Client: The target is a DJ-1/PfpI domain-containing protein from Gammaproteobacteria.

Target sequence: MFIKNDGLSIIDDFQNRINNTIPVSQVNIADYDAIFYPGGFGLLSDLNTNEDFAKLAATHYENGGILAAVCHGPAGLLPVKLSSGEPLLASKSVTAFTREEEIDYGTIDDIPFLLEESLARNAAKYTKVQPWQVFVIEDDRVITGQNPASAHAVGEAIIKWLTV

Starting nanobody: QVQLVETGGGLVQPGGSLRLSCTASGFPIEFSNMNWVRQAPGKGLEWLSSIFWFFGLHGYADSVKGRFTISRDNAKNTLYLQMNSLQPDDTAVYFCAKEKGPFFDGIFDYWGQGTQVTVSS

All structures and effects on binding are computed, not measured.

What does K100V/G101D/P102S do in the binder's CDR3?

Consultant: Computed binding goes down sharply, so the starting design remains our reference. There, K100 forms a salt bridge with target D110, and P102 rests against target C71, H72 and Y105. The mutant has no reliable placement. Losing the positive charge or the rigid proline could be responsible, as could the added aspartate.

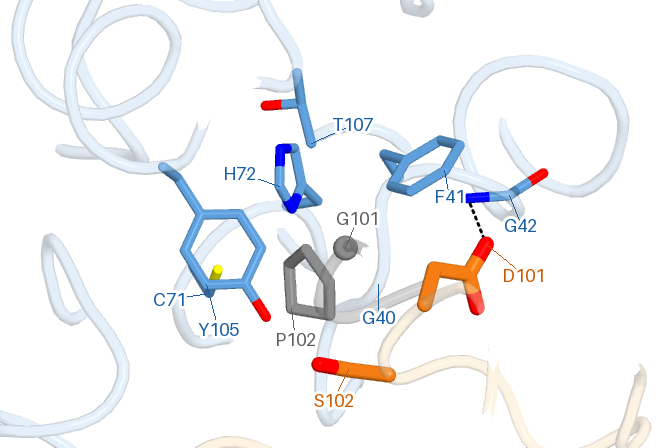
P102S and G101D near target C71, H72, Y105 and T107, with old side chains gray, new ones orange and target residues blue. Each close-up shows one of several predicted models, with close polar atoms joined by dashes; the description keeps to bonds found in a majority of the models.

Client: And P102F alone?

Consultant: It is predicted to be very damaging. Proline fits compactly against target C71, H72 and Y105, whereas phenylalanine yields no dependable complex. The larger ring may be hard to accommodate, or the loop may need proline's backbone constraint.

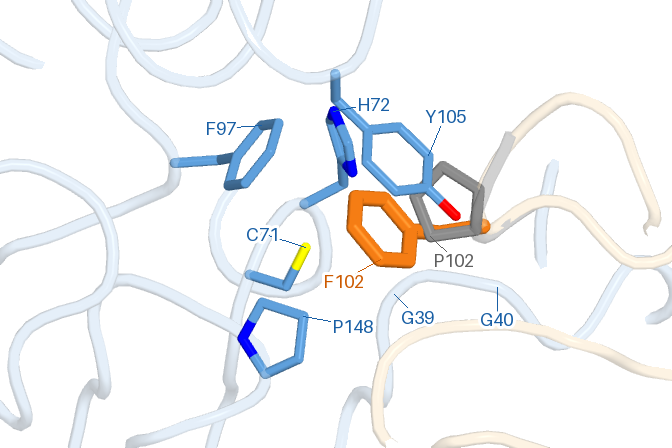
P102F beside target C71, H72, F97 and Y105.

Client: What about L57V in CDR2?

Consultant: By the model, this mutant is much less likely to bind. L57 lies against F14, Q15 and I18 on a target helix. Valine is also hydrophobic but shorter, so it may not reach them, although the mutant's position is too uncertain to tell.

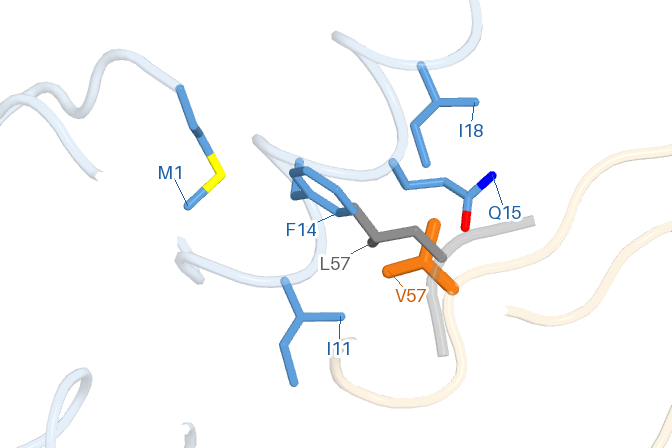
L57V with target F14, Q15 and I18.

Client: How does S32K/G101L/P102D fare?

Consultant: It is predicted to weaken binding greatly, and no clear binding mode emerges. S32 in CDR1 and G101 only graze target Y105, while P102 sits firmly against it. Putting a charge in proline's place is a plausible cause, but the mutations cannot be separated.

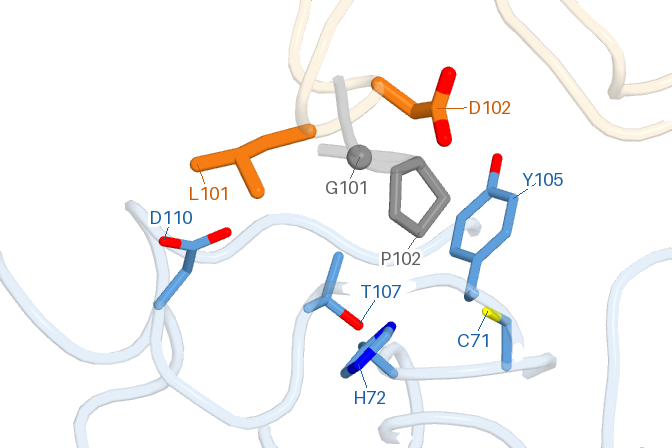
P102D and G101L overlaid on the reference pose, near target C71, H72, Y105 and T107.

Client: Suppose we take F55Q/F103Q?

Consultant: Computed binding falls steeply. F55 in CDR2 nestles among target I11, F14, F36, A151 and H152, while F103 in CDR3 meets target F41, H72, T107 and I111. The glutamines cannot be placed with confidence, and polar amides are probably poor substitutes for rings on these largely nonpolar surfaces.

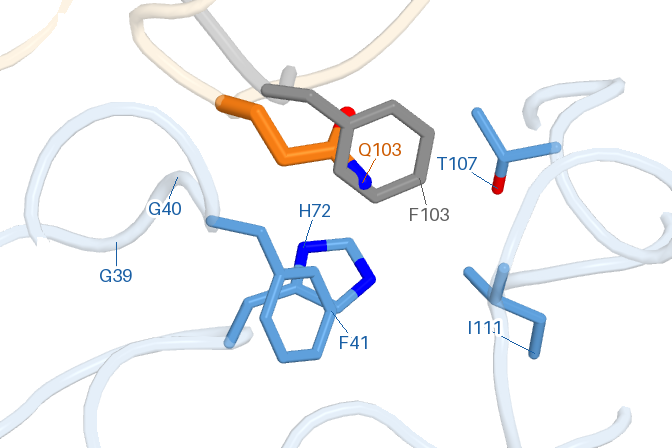
F103Q among target F41, H72, T107 and I111.

Client: What happens with P102Y?

Consultant: The prediction is severe damage, with no settled complex. As with phenylalanine, a bulky ring replaces the proline beside target C71 and H72, and the added hydroxyl offers no apparent rescue.

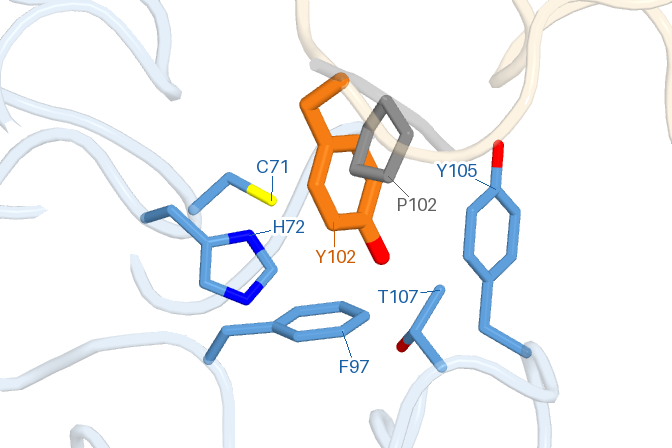
P102Y next to target C71, H72 and Y105.

Client: And L57G?

Consultant: Binding becomes far less likely, by the model. Glycine removes the side chain that covers target F14, Q15 and I18, and makes the backbone more flexible. Its pose is unresolved, but together with valine it suggests that leucine's reach matters.

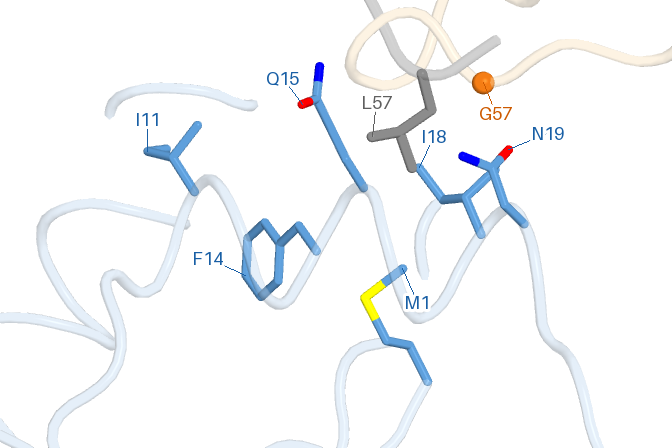
L57G facing target F14, Q15 and I18.

Client: What is the effect of F54N/F103L?

Consultant: The pair is predicted to weaken binding substantially. F54 in CDR2 occupies a hydrophobic patch formed by target F14, F36, P38 and V70, where polar asparagine would presumably fit poorly. Leucine at 103 also gives up an aromatic ring beside target F41. The mutant lacks a trustworthy structure, and either change could matter.

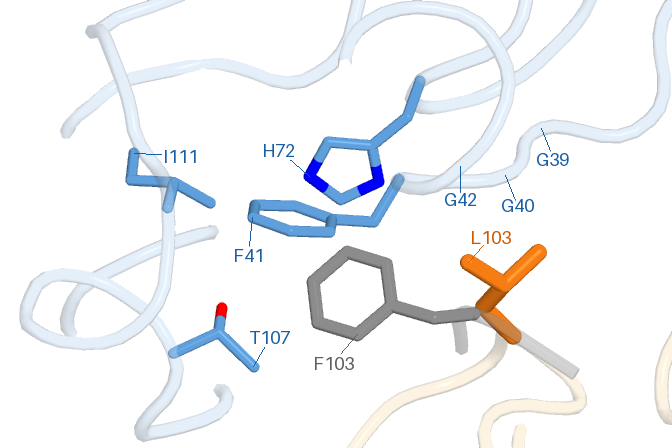
F103L superimposed on the reference pose, with target F41, H72, T107 and I111.

Client: How about F31V/F54W/L57H?

Consultant: Computed binding drops a long way. F31 in CDR1 leans on target W132, P148 and A149, and its backbone hydrogen-bonds to target Y105. This mutant shrinks that side chain, enlarges F54 and makes position 57 more polar. It finds no convincing fit, so the cause stays open.

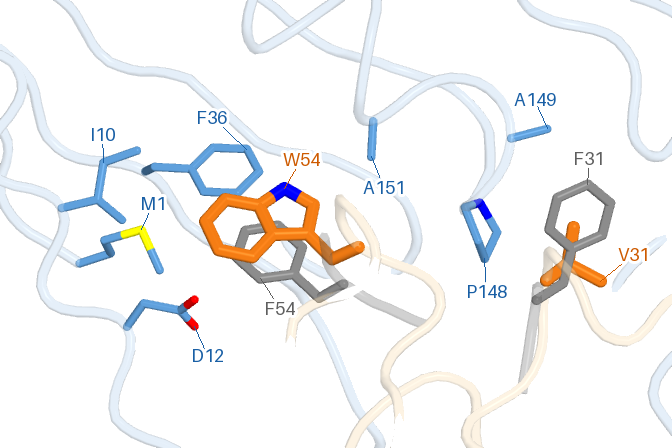
F54W and F31V with target M1, F36, P148 and A149.

Client: What does F104Y do in CDR3?

Consultant: It is predicted to strengthen binding and becomes the reference. F104 touches target G39. Tyrosine extends that contact to target P38 and G40 and hydrogen-bonds to the P38 backbone. These gains apparently outweigh binder F103 losing contact with target I111.

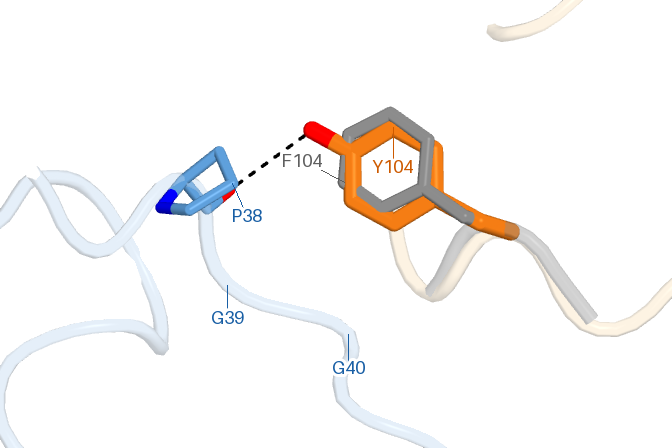
F104Y against target P38, G39 and G40.

Client: From there, what about F54V/H58L/G101D?

Consultant: This combination is predicted to be highly damaging, leaving the orientation uncertain. H58 in CDR2 hydrogen-bonds to target Q15 through both backbone and side chain, and leucine cannot supply the side-chain bond. Valine offers less hydrophobic bulk at 54, and D101 may be repelled by target D110. Any of these could contribute.

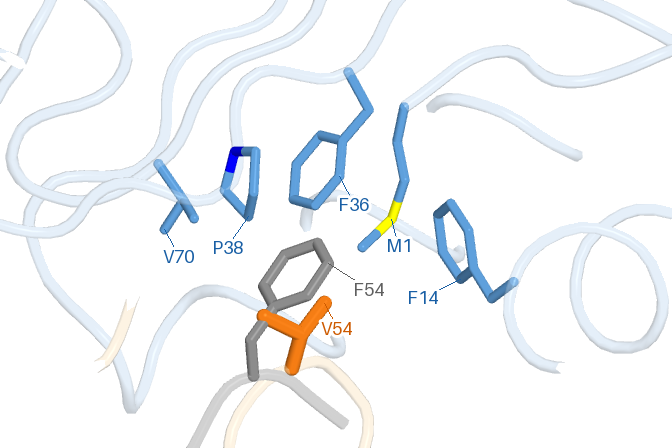
F54V amid target F14, F36, P38 and V70.

Client: And S32L/F52L/Y104F?

Consultant: Computed binding goes up, making this the reference, with phenylalanine back at 104. Where serine only brushes target Y105, L32 packs against it, and binder F27 now meets target Y105 and W132. In CDR2, L52 loses the contact F52 makes with target I18. F104 still touches target P38 and G39 but lacks the hydrogen bond. Better CDR1 packing may outweigh those losses, though no mutation is isolated.

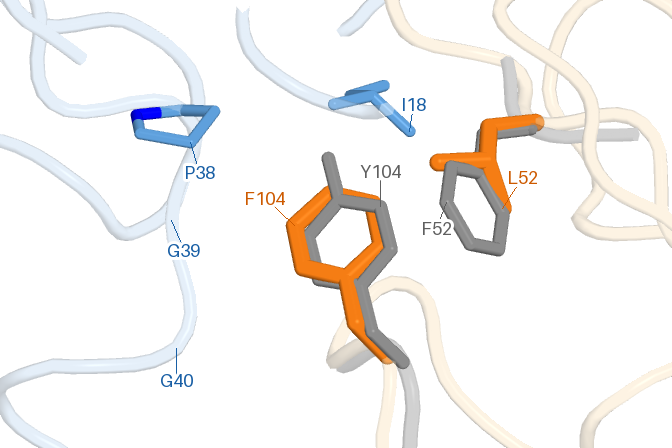
Y104F and F52L with target I18, P38, G39 and G40.

Client: What comes of W53S/F54Y in CDR2?

Consultant: The model makes it much less likely to bind and gives no firm arrangement. W53 spreads across target P38, V70, C71 and P148, a surface serine is too small to cover. Tyrosine at 54 may also bury a hydroxyl without a partner.

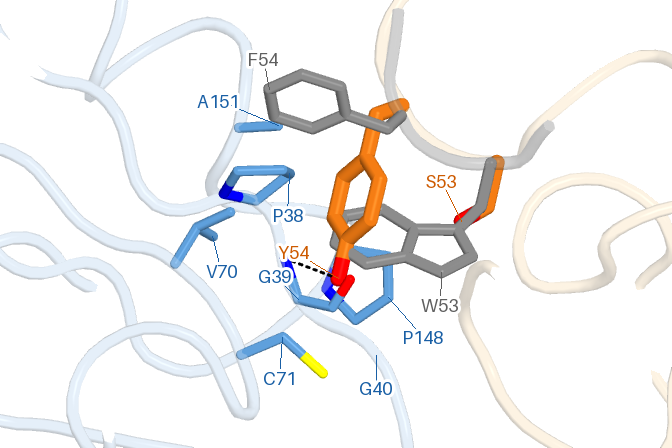
F54Y and W53S near target P38, V70, C71 and P148.

Client: How does P102F behave on this reference?

Consultant: Again, it is predicted to weaken binding greatly. F102 keeps proline's partners and adds target G40, F97 and P148. However, binder F103 leaves target H72, and binder F104 leaves target P38 and G39. The big ring seems to gain its contacts at its neighbours' expense.

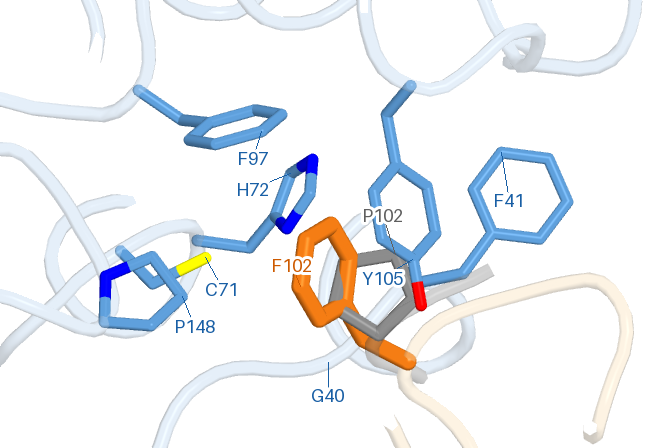
P102F among target G40, C71, H72, F97 and P148.

Client: And F54W by itself?

Consultant: Computed binding goes down markedly. Tryptophan retains target P38 and reaches M1, but loses target F14, F36 and V70. It is probably too large to sit where phenylalanine does, so being aromatic is not enough.

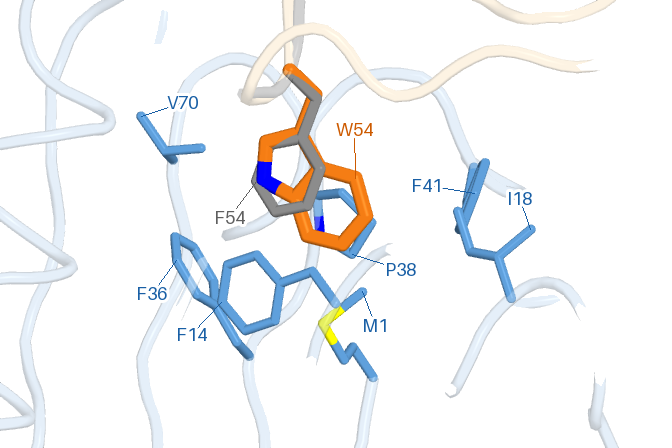
F54W with target M1, F14, F36, P38 and V70.

Client: What about W53V/F55W?

Consultant: It is predicted to be strongly damaging. Of W53's target partners, valine keeps only P148. W55 holds most of the old contacts, trades target H152 for G155 and hydrogen-bonds to the backbone of target A151. CDR3 also loses contacts with target T107 and G39. The new bond apparently cannot repay the lost packing.

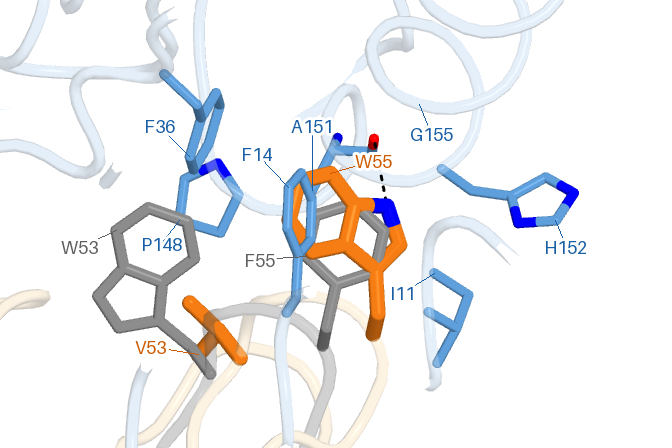
F55W and W53V beside target F36, P148, A151 and G155.

Client: What does F31Y/G101I give?

Consultant: This mutant is predicted to be advantageous and becomes the reference. Y31 preserves the contacts of F31, while I101 packs against target T107, D110 and I111, where glycine only skims the surface. The binder also shifts: its F103 gains target P38 and G39 and its F104 gains target F41, while P102 loses target C71 and both P102 and F103 lose target H72. Isoleucine filling unused space is a reasonable explanation, but tyrosine may contribute too.

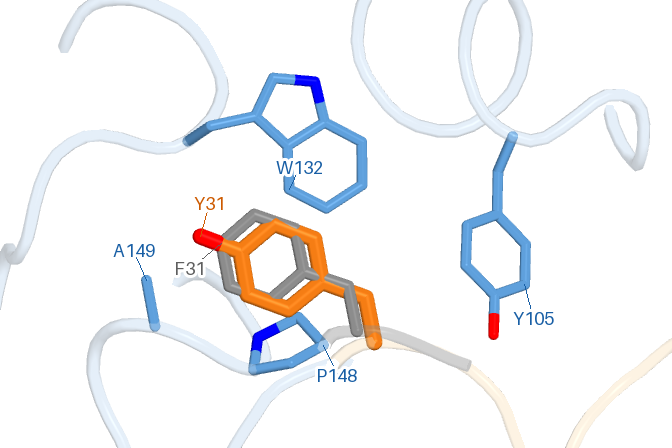
F31Y with target Y105, W132, P148 and A149.

Client: Which design is best overall?

Consultant: That one, which differs from the start by F31Y/S32L/F52L/G101I and is far more likely to bind, by the model.

Its sequence: QVQLVETGGGLVQPGGSLRLSCTASGFPIEYLNMNWVRQAPGKGLEWLSSILWFFGLHGYADSVKGRFTISRDNAKNTLYLQMNSLQPDDTAVYFCAKEKIPFFDGIFDYWGQGTQVTVSS

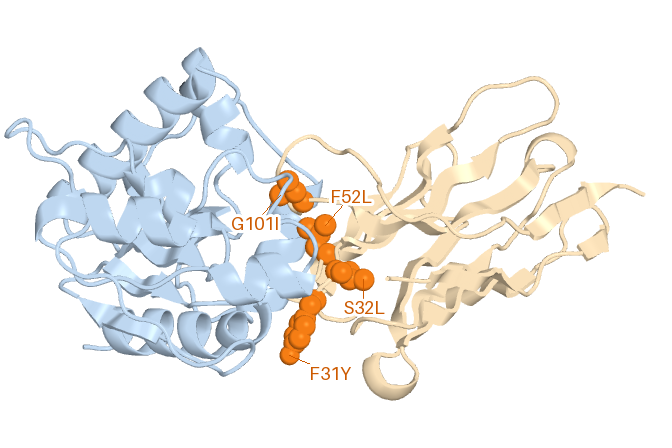
The whole final complex, with the target pale blue, the binder pale orange and side chains that differ from the start as orange spheres.

Client: So what does this target want from a binder?

Consultant: The predictions favor closely fitted hydrophobic side chains on all three loops. In CDR2, that means W53, F54 and F55 over the target surface around F36, P38, V70 and A151, with leucine at 57 reaching target F14. In CDR1, they favor aromatics at 27 and 31 and leucine at 32, gathered around target Y105 and W132. In CDR3, they favor isoleucine at 101, proline at 102 and aromatics at 103 and 104, beside target P38 to G42. Polar anchors complete the interface: K100 pairs with target D110, and the H58 backbone bonds to target Q15.

The single mutations argue most clearly against shortening L57, enlarging F54 to tryptophan or putting an aromatic ring at 102. Polar replacements for the interface aromatics also look unfavorable, though that evidence comes only from combined mutations.